The surface this binder covers is a group of helices and adjoining loops, a mix of nonpolar and charged side chains, on a family 1 glycosyl transferase from an unclassified Mesorhizobium. The binder is a nanobody with three variable loops, CDR1 to CDR3, numbered sequentially rather than by an antibody scheme.

Target sequence: MLFIGHLGYPPNVDAAGRLARTILPRIRQALPDAKLVLAGRGPEPPVLALGGLPDVELVEDPESVAPLLSGAHLSIVPLRAGGGTRIKILEAMAWGVPVIATPLAAEGLGLVANDEVLLSASDEGLAAMAVQLSIDAGRRARQRVRAHQAVWARFGPQAIRDAIRIGLALESDGDDDQPSPSTP

Starting binder: QVQLQESGGGLVQAGGSLRLSCAASGNLDDLIMMGWYRQAPGKERELVAGILLSFIIEYADSVKGRFTISRDNAKNTVYLQMNSLKPEDTAVYYCAVALLIPGGGGKSRPYWGQGTQVTVSS

Modelled complex:
Amino acid sequence: MLFIGHLGYPPNVDAAGRLARTILPRIRQALPDAKLVLAGRGPEPPVLALGGLPDVELVEDPESVAPLLSGAHLSIVPLRAGGGTRIKILEAMAWGVPVIATPLAAEGLGLVANDEVLLSASDEGLAAMAVQLSIDAGRRARQRVRAHQAVWARFGPQAIRDAIRIGLALESDGDDDQPSPSTP
Amino acid sequence: QVQLQESGGGLVQAGGSLRLSCAASGNLDDLIMMGWYRQAPGKERELVAGILLSFIIEYADSVKGRFTISRDNAKNTVYLQMNSLKPEDTAVYYCAVALLIPGGGGKSRPYWGQGTQVTVSS
């Protein structure tokens, strides 16, 4: 199972720690061969230490996510705070990698729970869902297809071009147009 | 909150080459797309090339095979290598990024560079 993120960002440090020390051991009770790949830039000392654990691989400063996603059976995003994970969820889905996440990590994407993504707020729930996806090839295959279709329909090249075209029209009509207040 | 720094434009003869560069900085957590648009006098701004989700590449039909887009993800920098330039490539070239709007149902907000002039003489 794969987790990608900035490994010096405190919410990602928390997520990596819980994955390696709590979630993976619980998964391995049912799936003794389960392994964790932690990948990203700038790993802080707590994350570096996790790379020394059995069945945990740390991939520091990868040049591309493509090799990591191509080799992944599932992606897990157990964030409890912060942002910056929505794009990683979409990247995994576009590669056909099933995603398990906290509701916070997927917030604002409009994904269909139990169809396009599996969501749980608890470490126990995330571990249970990882086991279920690992043993149920039919469920995994359906979620892969549903997620891939959703990403390309809603976030793919045409959807991005349409959003940019609308923004250009608003800029041409008025120079005093302000960005949305909801942009942090 | 997003700043774009462009470079690399100029005057070149037909058949020549230019390389454009754009570095993004600021809060890039929801950055879904980086790319290049261009606007010729009297025309609408049009897509030249884009990278979606750090790996999905698109080109306008008019530049396929001549232009190459690439991205340095560590530096959040996008490049446009423009080869075999033609007079019709003359335009202001804009770096563009798009950030997802949280809760916007998949909608994105564009941010633009100041633009750099590319002029291709015959």

All structures and outcomes here are computed, not measured: changes in binding reflect how a prediction model rates each interface. Every mutation is in the binder, and each mutant is compared with the template, the best design so far.

## Mutant 1

Problem: What happens to predicted affinity when Asp29Asn/Leu100Arg is introduced?

Solution: It falls sharply. In the template, CDR1's Asp29 touches target Gly84, and CDR3's Leu100 rests against target Ile87 and Phe155. The mutant cannot be placed reliably, so its contacts are unknown. A charge beside those nonpolar residues is a plausible cause, though neither mutation is tested alone.

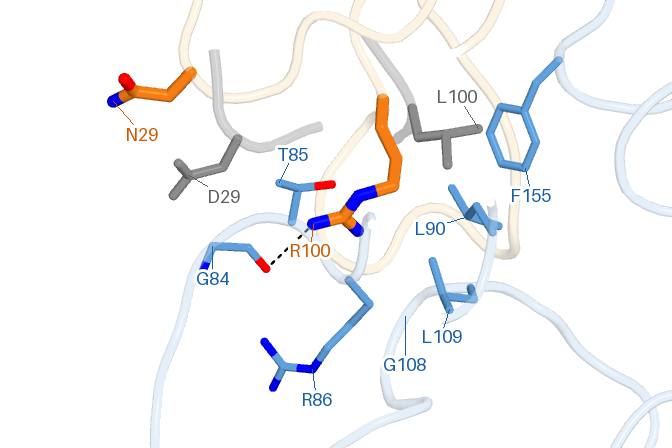
Leu100Arg and Asp29Asn near target Gly84, Arg86 and Phe155, with old side chains gray, new ones orange and target residues blue. These views use one predicted model apiece and draw its polar contacts as dashes; the text follows the consensus of the predictions, so the two can differ.

## Mutant 2

Problem: Is Asp29Phe/Leu53Ser/Ile56Leu predicted to be better, worse or a tie?

Solution: Worse. In CDR2, Ser53 hydrogen-bonds to target Glu91 but gives up leucine's contact with target Leu90, while Leu56 adds target Ala94. Phe29 moves to target Gly82, Gly83 and Arg86. The binder shifts, and its Ile32 and Met33 lose nonpolar contacts, which the new hydrogen bond may not repay.

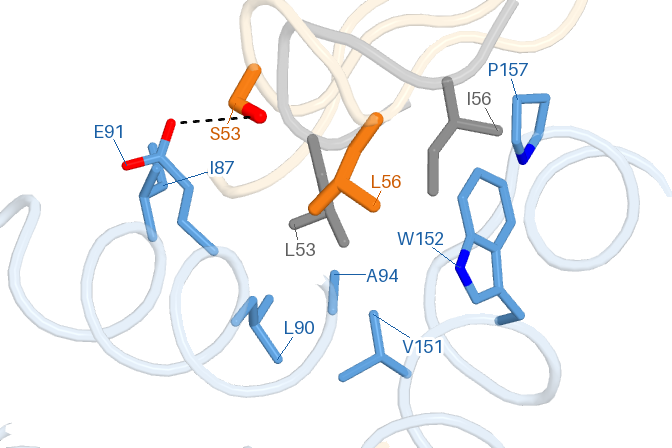
Leu53Ser and Ile56Leu with target Leu90, Glu91, Ala94 and Trp152.

## Mutant 3

Problem: Does Leu53Phe/Glu58Asp/Ser108Ala weaken predicted binding?

Solution: No, it strengthens it. Phe53 keeps target Leu90 and Glu91 and also reaches Ile87 and Val151, suggesting that the ring fills a largely nonpolar hollow. In the same loop, the shorter Asp58 retains the salt bridge to target Arg161, to which the backbone of binder Tyr59 now hydrogen-bonds. CDR3's Ala108, like the serine, hardly meets the target. The mutations share the credit and form the new template.

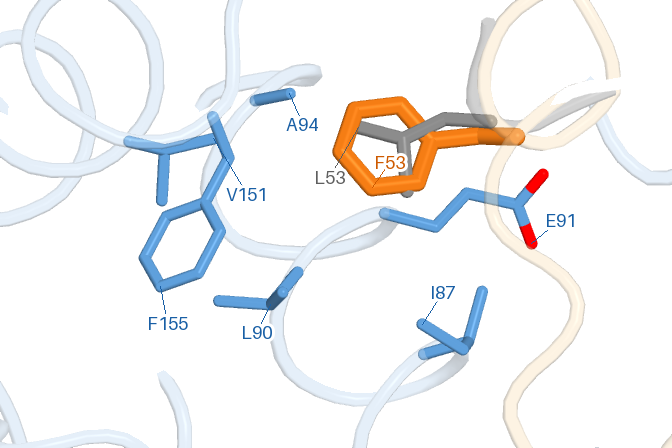
Leu53Phe among target Ile87, Leu90, Glu91 and Val151.

## Mutant 4

Problem: Does Phe53Arg/Ala98Leu/Gly103Tyr reduce the binder's expected affinity?

Solution: Yes, greatly. Arg53 forms a salt bridge with target Glu91 but abandons Leu90 and Val151. In CDR3, Leu98 trades target Ile164 for Ile160, and Tyr103 lacks glycine's backbone hydrogen bond to target Gly108. The binder shifts. As with serine, a polar gain at 53 seems a poor exchange for nonpolar packing.

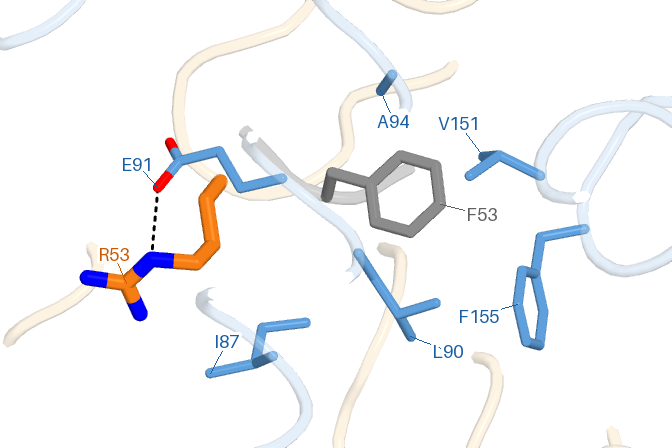
Phe53Arg with target Ile87, Leu90, Glu91 and Val151.

## Mutant 5

Problem: How does modelled affinity respond to Phe55Lys/Asp58Arg?

Solution: It drops steeply. The template's Phe55, in CDR2, lies against target Ala94 and Trp95, and its Asp58 pairs with target Arg161. No dependable complex emerges for the mutant. Losing the ring and setting arginine against arginine could both contribute.

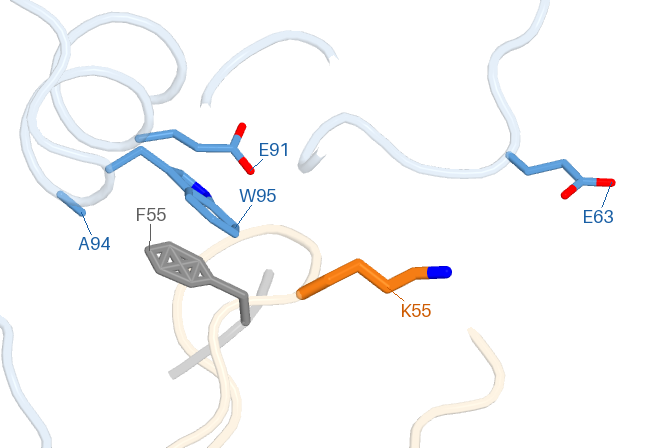
Phe55Lys near target Glu91, Ala94 and Trp95.

## Mutant 6

Problem: Better, worse or tie: how does Asp29Glu fare in the prediction?

Solution: A tie. The longer acid touches target Gly84 just as aspartate does, although binder Ala98 loses target Ile164. This CDR1 position appears to accept either length. The template keeps Asp29.

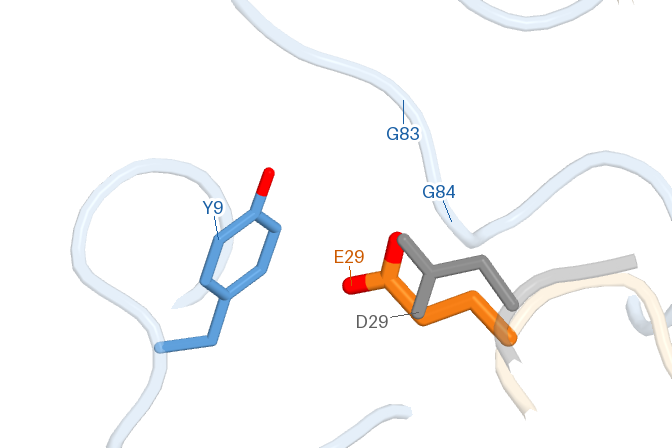
Asp29Glu beside target Gly83 and Gly84.

## Mutant 7

Problem: Is Asp30Gln/Met33Tyr expected to make a weaker binder?

Solution: Yes, weaker. Neutral Gln30 loses CDR1's salt bridge to target Arg86 and only grazes Thr85 and Ile87. Tyr33 makes firmer contact with target Ile160 than methionine does, but binder Ile32 loses that same residue. The missing charge pair is a reasonable, unproven explanation.

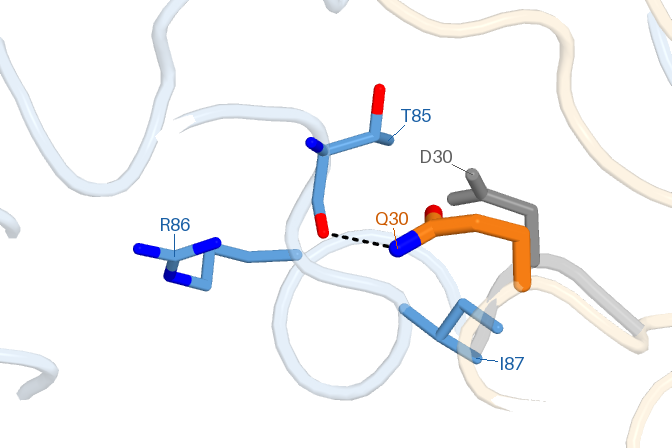
Asp30Gln with target Thr85, Arg86 and Ile87.

## Mutant 8

Problem: Does Leu52Met/Pro110Asn lower predicted affinity?

Solution: Yes, it lowers it. CDR2's Met52 keeps target Ile160 but exchanges Gly156 and Pro157 for Phe155. In CDR3, Asn110 meets target Leu168, whereas proline only brushes Ile164 and Glu171. The binder shifts, perhaps because flexible methionine seats it differently, but either mutation could be responsible.

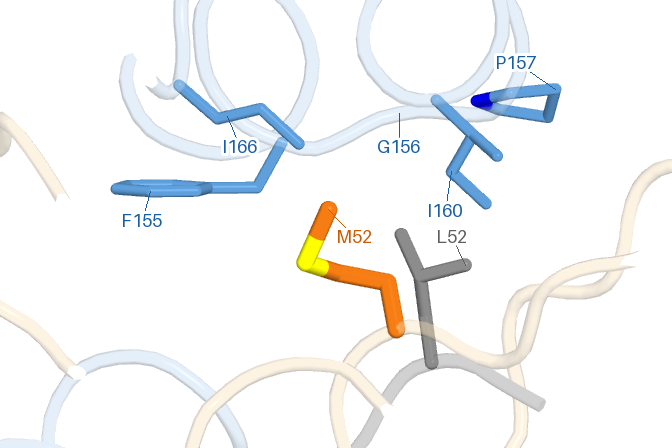
Leu52Met with target Phe155, Gly156, Pro157 and Ile160.

## Mutant 9

Problem: What does Pro102Ser/Gly103Thr do to computed affinity?

Solution: It raises it. Binder Pro102's contact with target Arg86 disappears, as does binder Gly103's backbone hydrogen bond to target Gly108. Neither new CDR3 residue finds a lasting partner, though framework Arg45 regains target Leu168. These contacts do not readily explain the gain. Both mutations join the template.

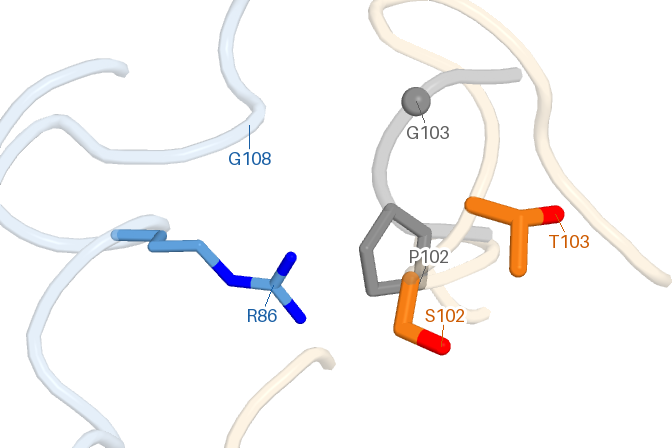
Pro102Ser and Gly103Thr near target Arg86 and Gly108.

## Mutant 10

Problem: Would you tag Leu52Ile as better, worse or a tie in predicted binding?

Solution: Better. Ile52 holds target Pro157 and Ile160 while releasing Gly156. In CDR1, Met33 settles against target Ile164 and Ile32 leaves target Ile160. Isoleucine is leucine's size but branches nearer the backbone, so shape probably accounts for the gain. As the only mutation it earns the credit, and it joins the template.

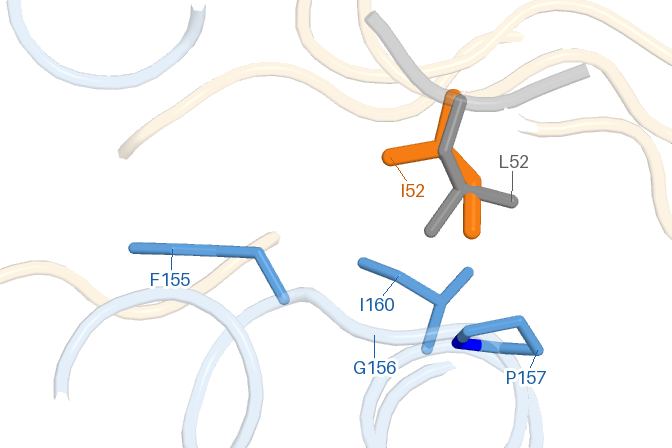
Leu52Ile with target Gly156, Pro157 and Ile160.

## Mutant 11

Problem: Does Ile52Glu/Phe55His/Gly106Tyr make the modelled binding weaker?

Solution: Yes, much weaker. Glu52 still meets target Pro157 and Ile160, but places a charge against nonpolar groups, which is likely costly. His55 hydrogen-bonds to target Glu91 and keeps Trp95 while losing Ala94. CDR3's Tyr106 leans on target Arg154 and Phe155, which glycine only skims. The binder shifts, and its Ser54 loses a backbone hydrogen bond to target Glu91.

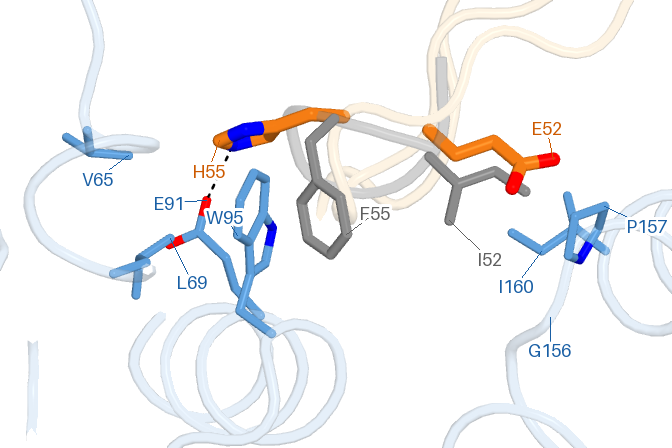
Phe55His and Ile52Glu with target Glu91, Trp95, Pro157 and Ile160.

## Mutant 12

Problem: Is Met33Ala/Phe53Leu/Ser102Pro predicted to reduce affinity?

Solution: Yes, it reduces it. Ala33 loses target Ile164 and scarcely reaches Ile160. Leu53 keeps target Leu90 and Glu91 but not Ile87, Ala94, Val151 or Phe155, all of which the template's ring now touches. Pro102, like serine, only grazes target Gly108. The smaller side chains at 33 and 53 probably leave space unfilled.

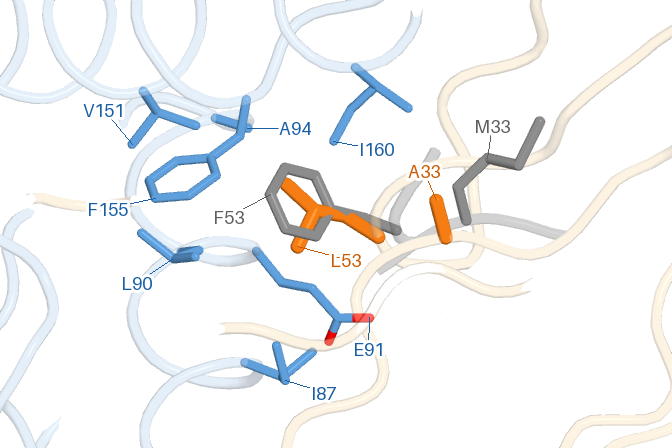
Phe53Leu and Met33Ala with target Ile87, Leu90, Val151, Phe155 and Ile160.

## Mutant 13

Problem: What happens to expected affinity with Pro110Leu?

Solution: It falls. The template's Pro110 now rests on target Ile164, whereas leucine meets Ala163 instead. Binder Met33 also loses target Ile164, and framework Trp112 loses target Leu168. Proline's rigid ring may hold the end of CDR3 against this helix, which would also fit the earlier asparagine result.

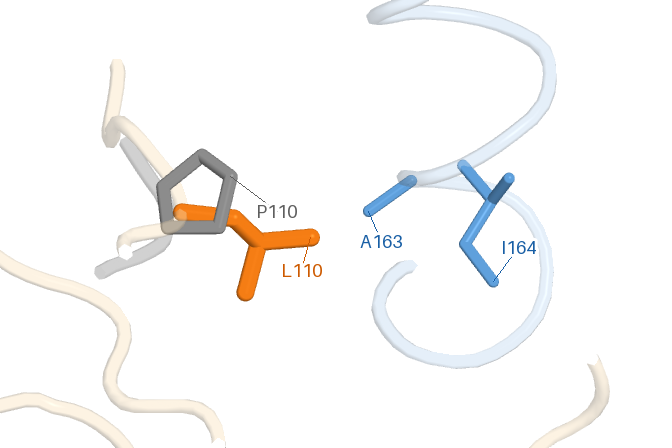
Pro110Leu beside target Ala163 and Ile164.

## Mutant 14

Problem: Is Phe55Lys alone better, worse or a tie by prediction?

Solution: Worse. Lys55 stays on target Trp95 but loses Ala94 and Glu91, forming no salt bridge despite the nearby acid. Backbone hydrogen bonds from binder Ser54 to target Glu91 and from binder Gly105 to target Arg154 vanish, while others appear at target Trp95 and Glu63. A flat nonpolar ring seems to suit this spot better than a flexible, charged chain.

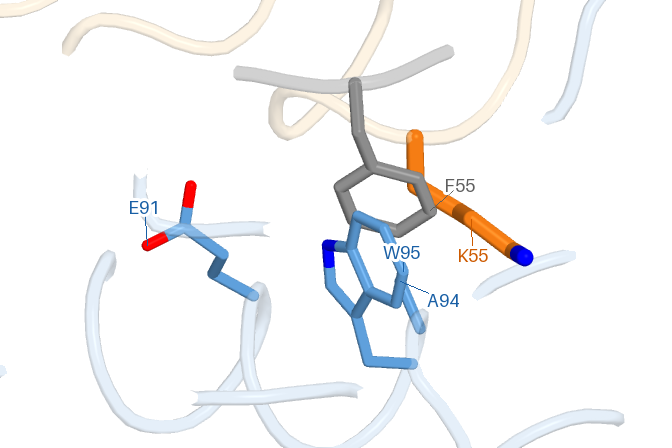
Phe55Lys with target Glu91, Ala94 and Trp95.

## Mutant 15

Problem: Does Asp58Tyr/Tyr59Ala/Ser102Gln give a weaker binder in the model?

Solution: Yes, far weaker. Tyr58 lies against target Pro157 and Arg161 but cannot form the salt bridge, and Ala59 lacks the backbone hydrogen bond to that arginine. Gln102 makes only glancing contact with target Arg86 and Gly108. Losing both polar links to target Arg161 is the likeliest cause.

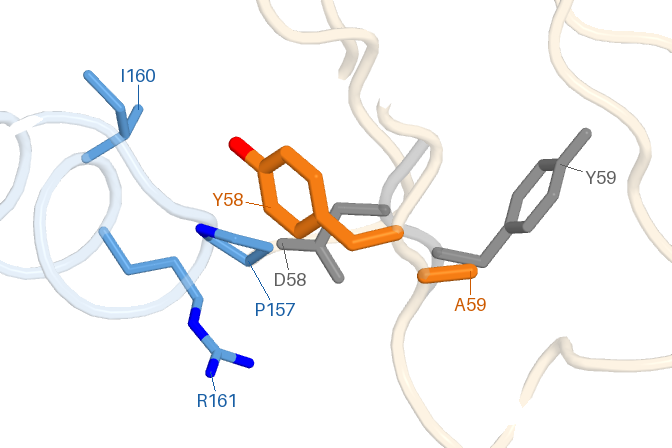
Asp58Tyr and Tyr59Ala near target Pro157 and Arg161.

## Mutant 16

Problem: Does Ile32Val/Ile52Val/Ser54Tyr cut predicted affinity?

Solution: Yes, severely. CDR2's Ser54 hydrogen-bonds to target Glu91 through both backbone and side chain, whereas bulky Tyr54 reaches target Val65 and bonds to Trp95 instead. Val52 swaps target Pro157 for Phe155, and Val32 keeps target Phe155. The binder shifts, possibly because tyrosine cannot fit where serine anchors the loop.

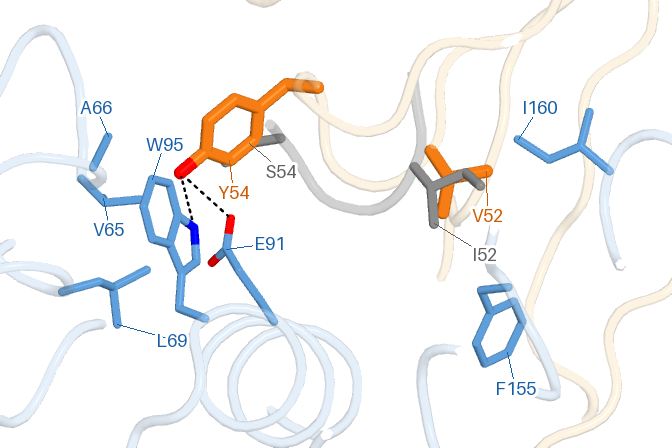
Ser54Tyr and Ile52Val with target Val65, Glu91, Trp95, Phe155 and Ile160.

## Mutant 17

Problem: Where does Ile52Leu/Asp58Glu/Gly106Leu take the computed affinity?

Solution: Far down. Leu52 regains target Gly156, undoing an earlier favorable mutation. Glu58 keeps the salt bridge to target Arg161, but binder Tyr59 loses its hydrogen bond there. Leu106 meets target Ile166, away from the residues that glycine skims. The two reversions and the added bulk in CDR3 may all contribute.

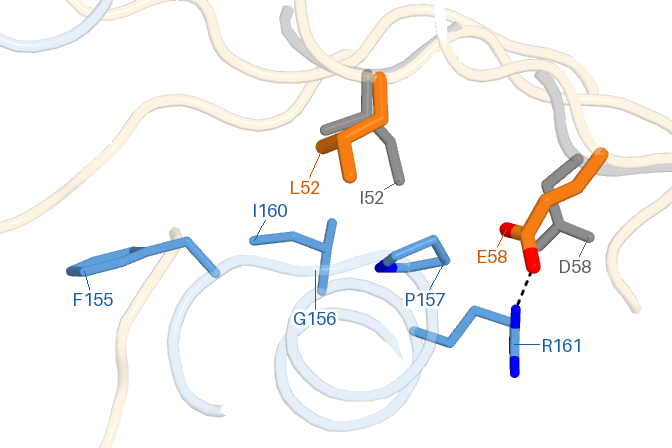
Ile52Leu and Asp58Glu with target Gly156, Pro157, Ile160 and Arg161.

## Mutant 18

Problem: Which tag fits the prediction for Phe55Trp/Asp58Glu/Leu100Met: better, worse or tie?

Solution: Worse. Trp55 keeps phenylalanine's partners, target Glu91, Ala94 and Trp95, and Met100 adds target Arg86 and Leu109 to Ile87 and Phe155. Glu58 retains its salt bridge but loses target Pro157. Binder Tyr59's bond to target Arg161 is again absent, hinting that the shorter acid positions this backbone better, though no mutant isolates that change.

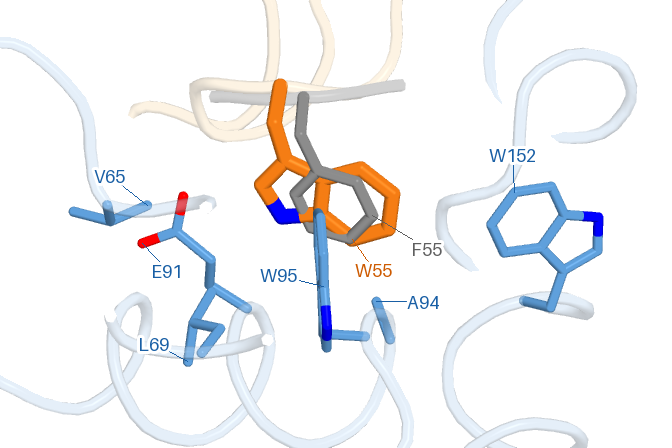
Phe55Trp with target Glu91, Ala94 and Trp95.

## What the target wants

The best design is mutant 10, carrying Leu52Ile/Leu53Phe/Glu58Asp/Pro102Ser/Gly103Thr/Ser108Ala. It is predicted to bind far better than the starting nanobody, with a confidently modelled interface.

Final binder: QVQLQESGGGLVQAGGSLRLSCAASGNLDDLIMMGWYRQAPGKERELVAGIIFSFIIDYADSVKGRFTISRDNAKNTVYLQMNSLKPEDTAVYYCAVALLISTGGGKARPYWGQGTQVTVSS

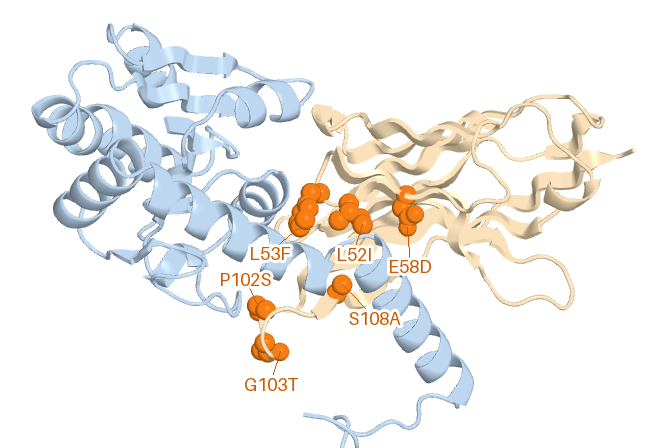
The final complex, with the target pale blue, the binder pale orange and side chains that differ from the start as orange spheres.

The predictions favor a closely fitted, mostly nonpolar CDR2: isoleucine at 52 against target Pro157 and Ile160, phenylalanine at 53 among target Ile87, Leu90, Val151 and Phe155, and phenylalanine at 55 against target Ala94 and Trp95. Around it, they favor keeping binder Leu100 on target Ile87 and Phe155, and binder Met33, Pro110 and Trp112 along the helix bearing target Ile164.

The favored polar links are a small serine at 54 for target Glu91 and aspartates at 30 and 58 for target Arg86 and Arg161. Binder position 29 accepts either acid, while serine and threonine at 102 and 103 are favored as a pair for unclear reasons.

The predictions argue against charges at binder positions 52, 53, 55 and 100, smaller residues at 33 and 53, bulk at 54 and 106, removing the acids at 30 and 58, and replacing Pro110. The evidence is firmest for positions 52, 55 and 110, where single mutations change the outcome; the rest is inferred from combinations.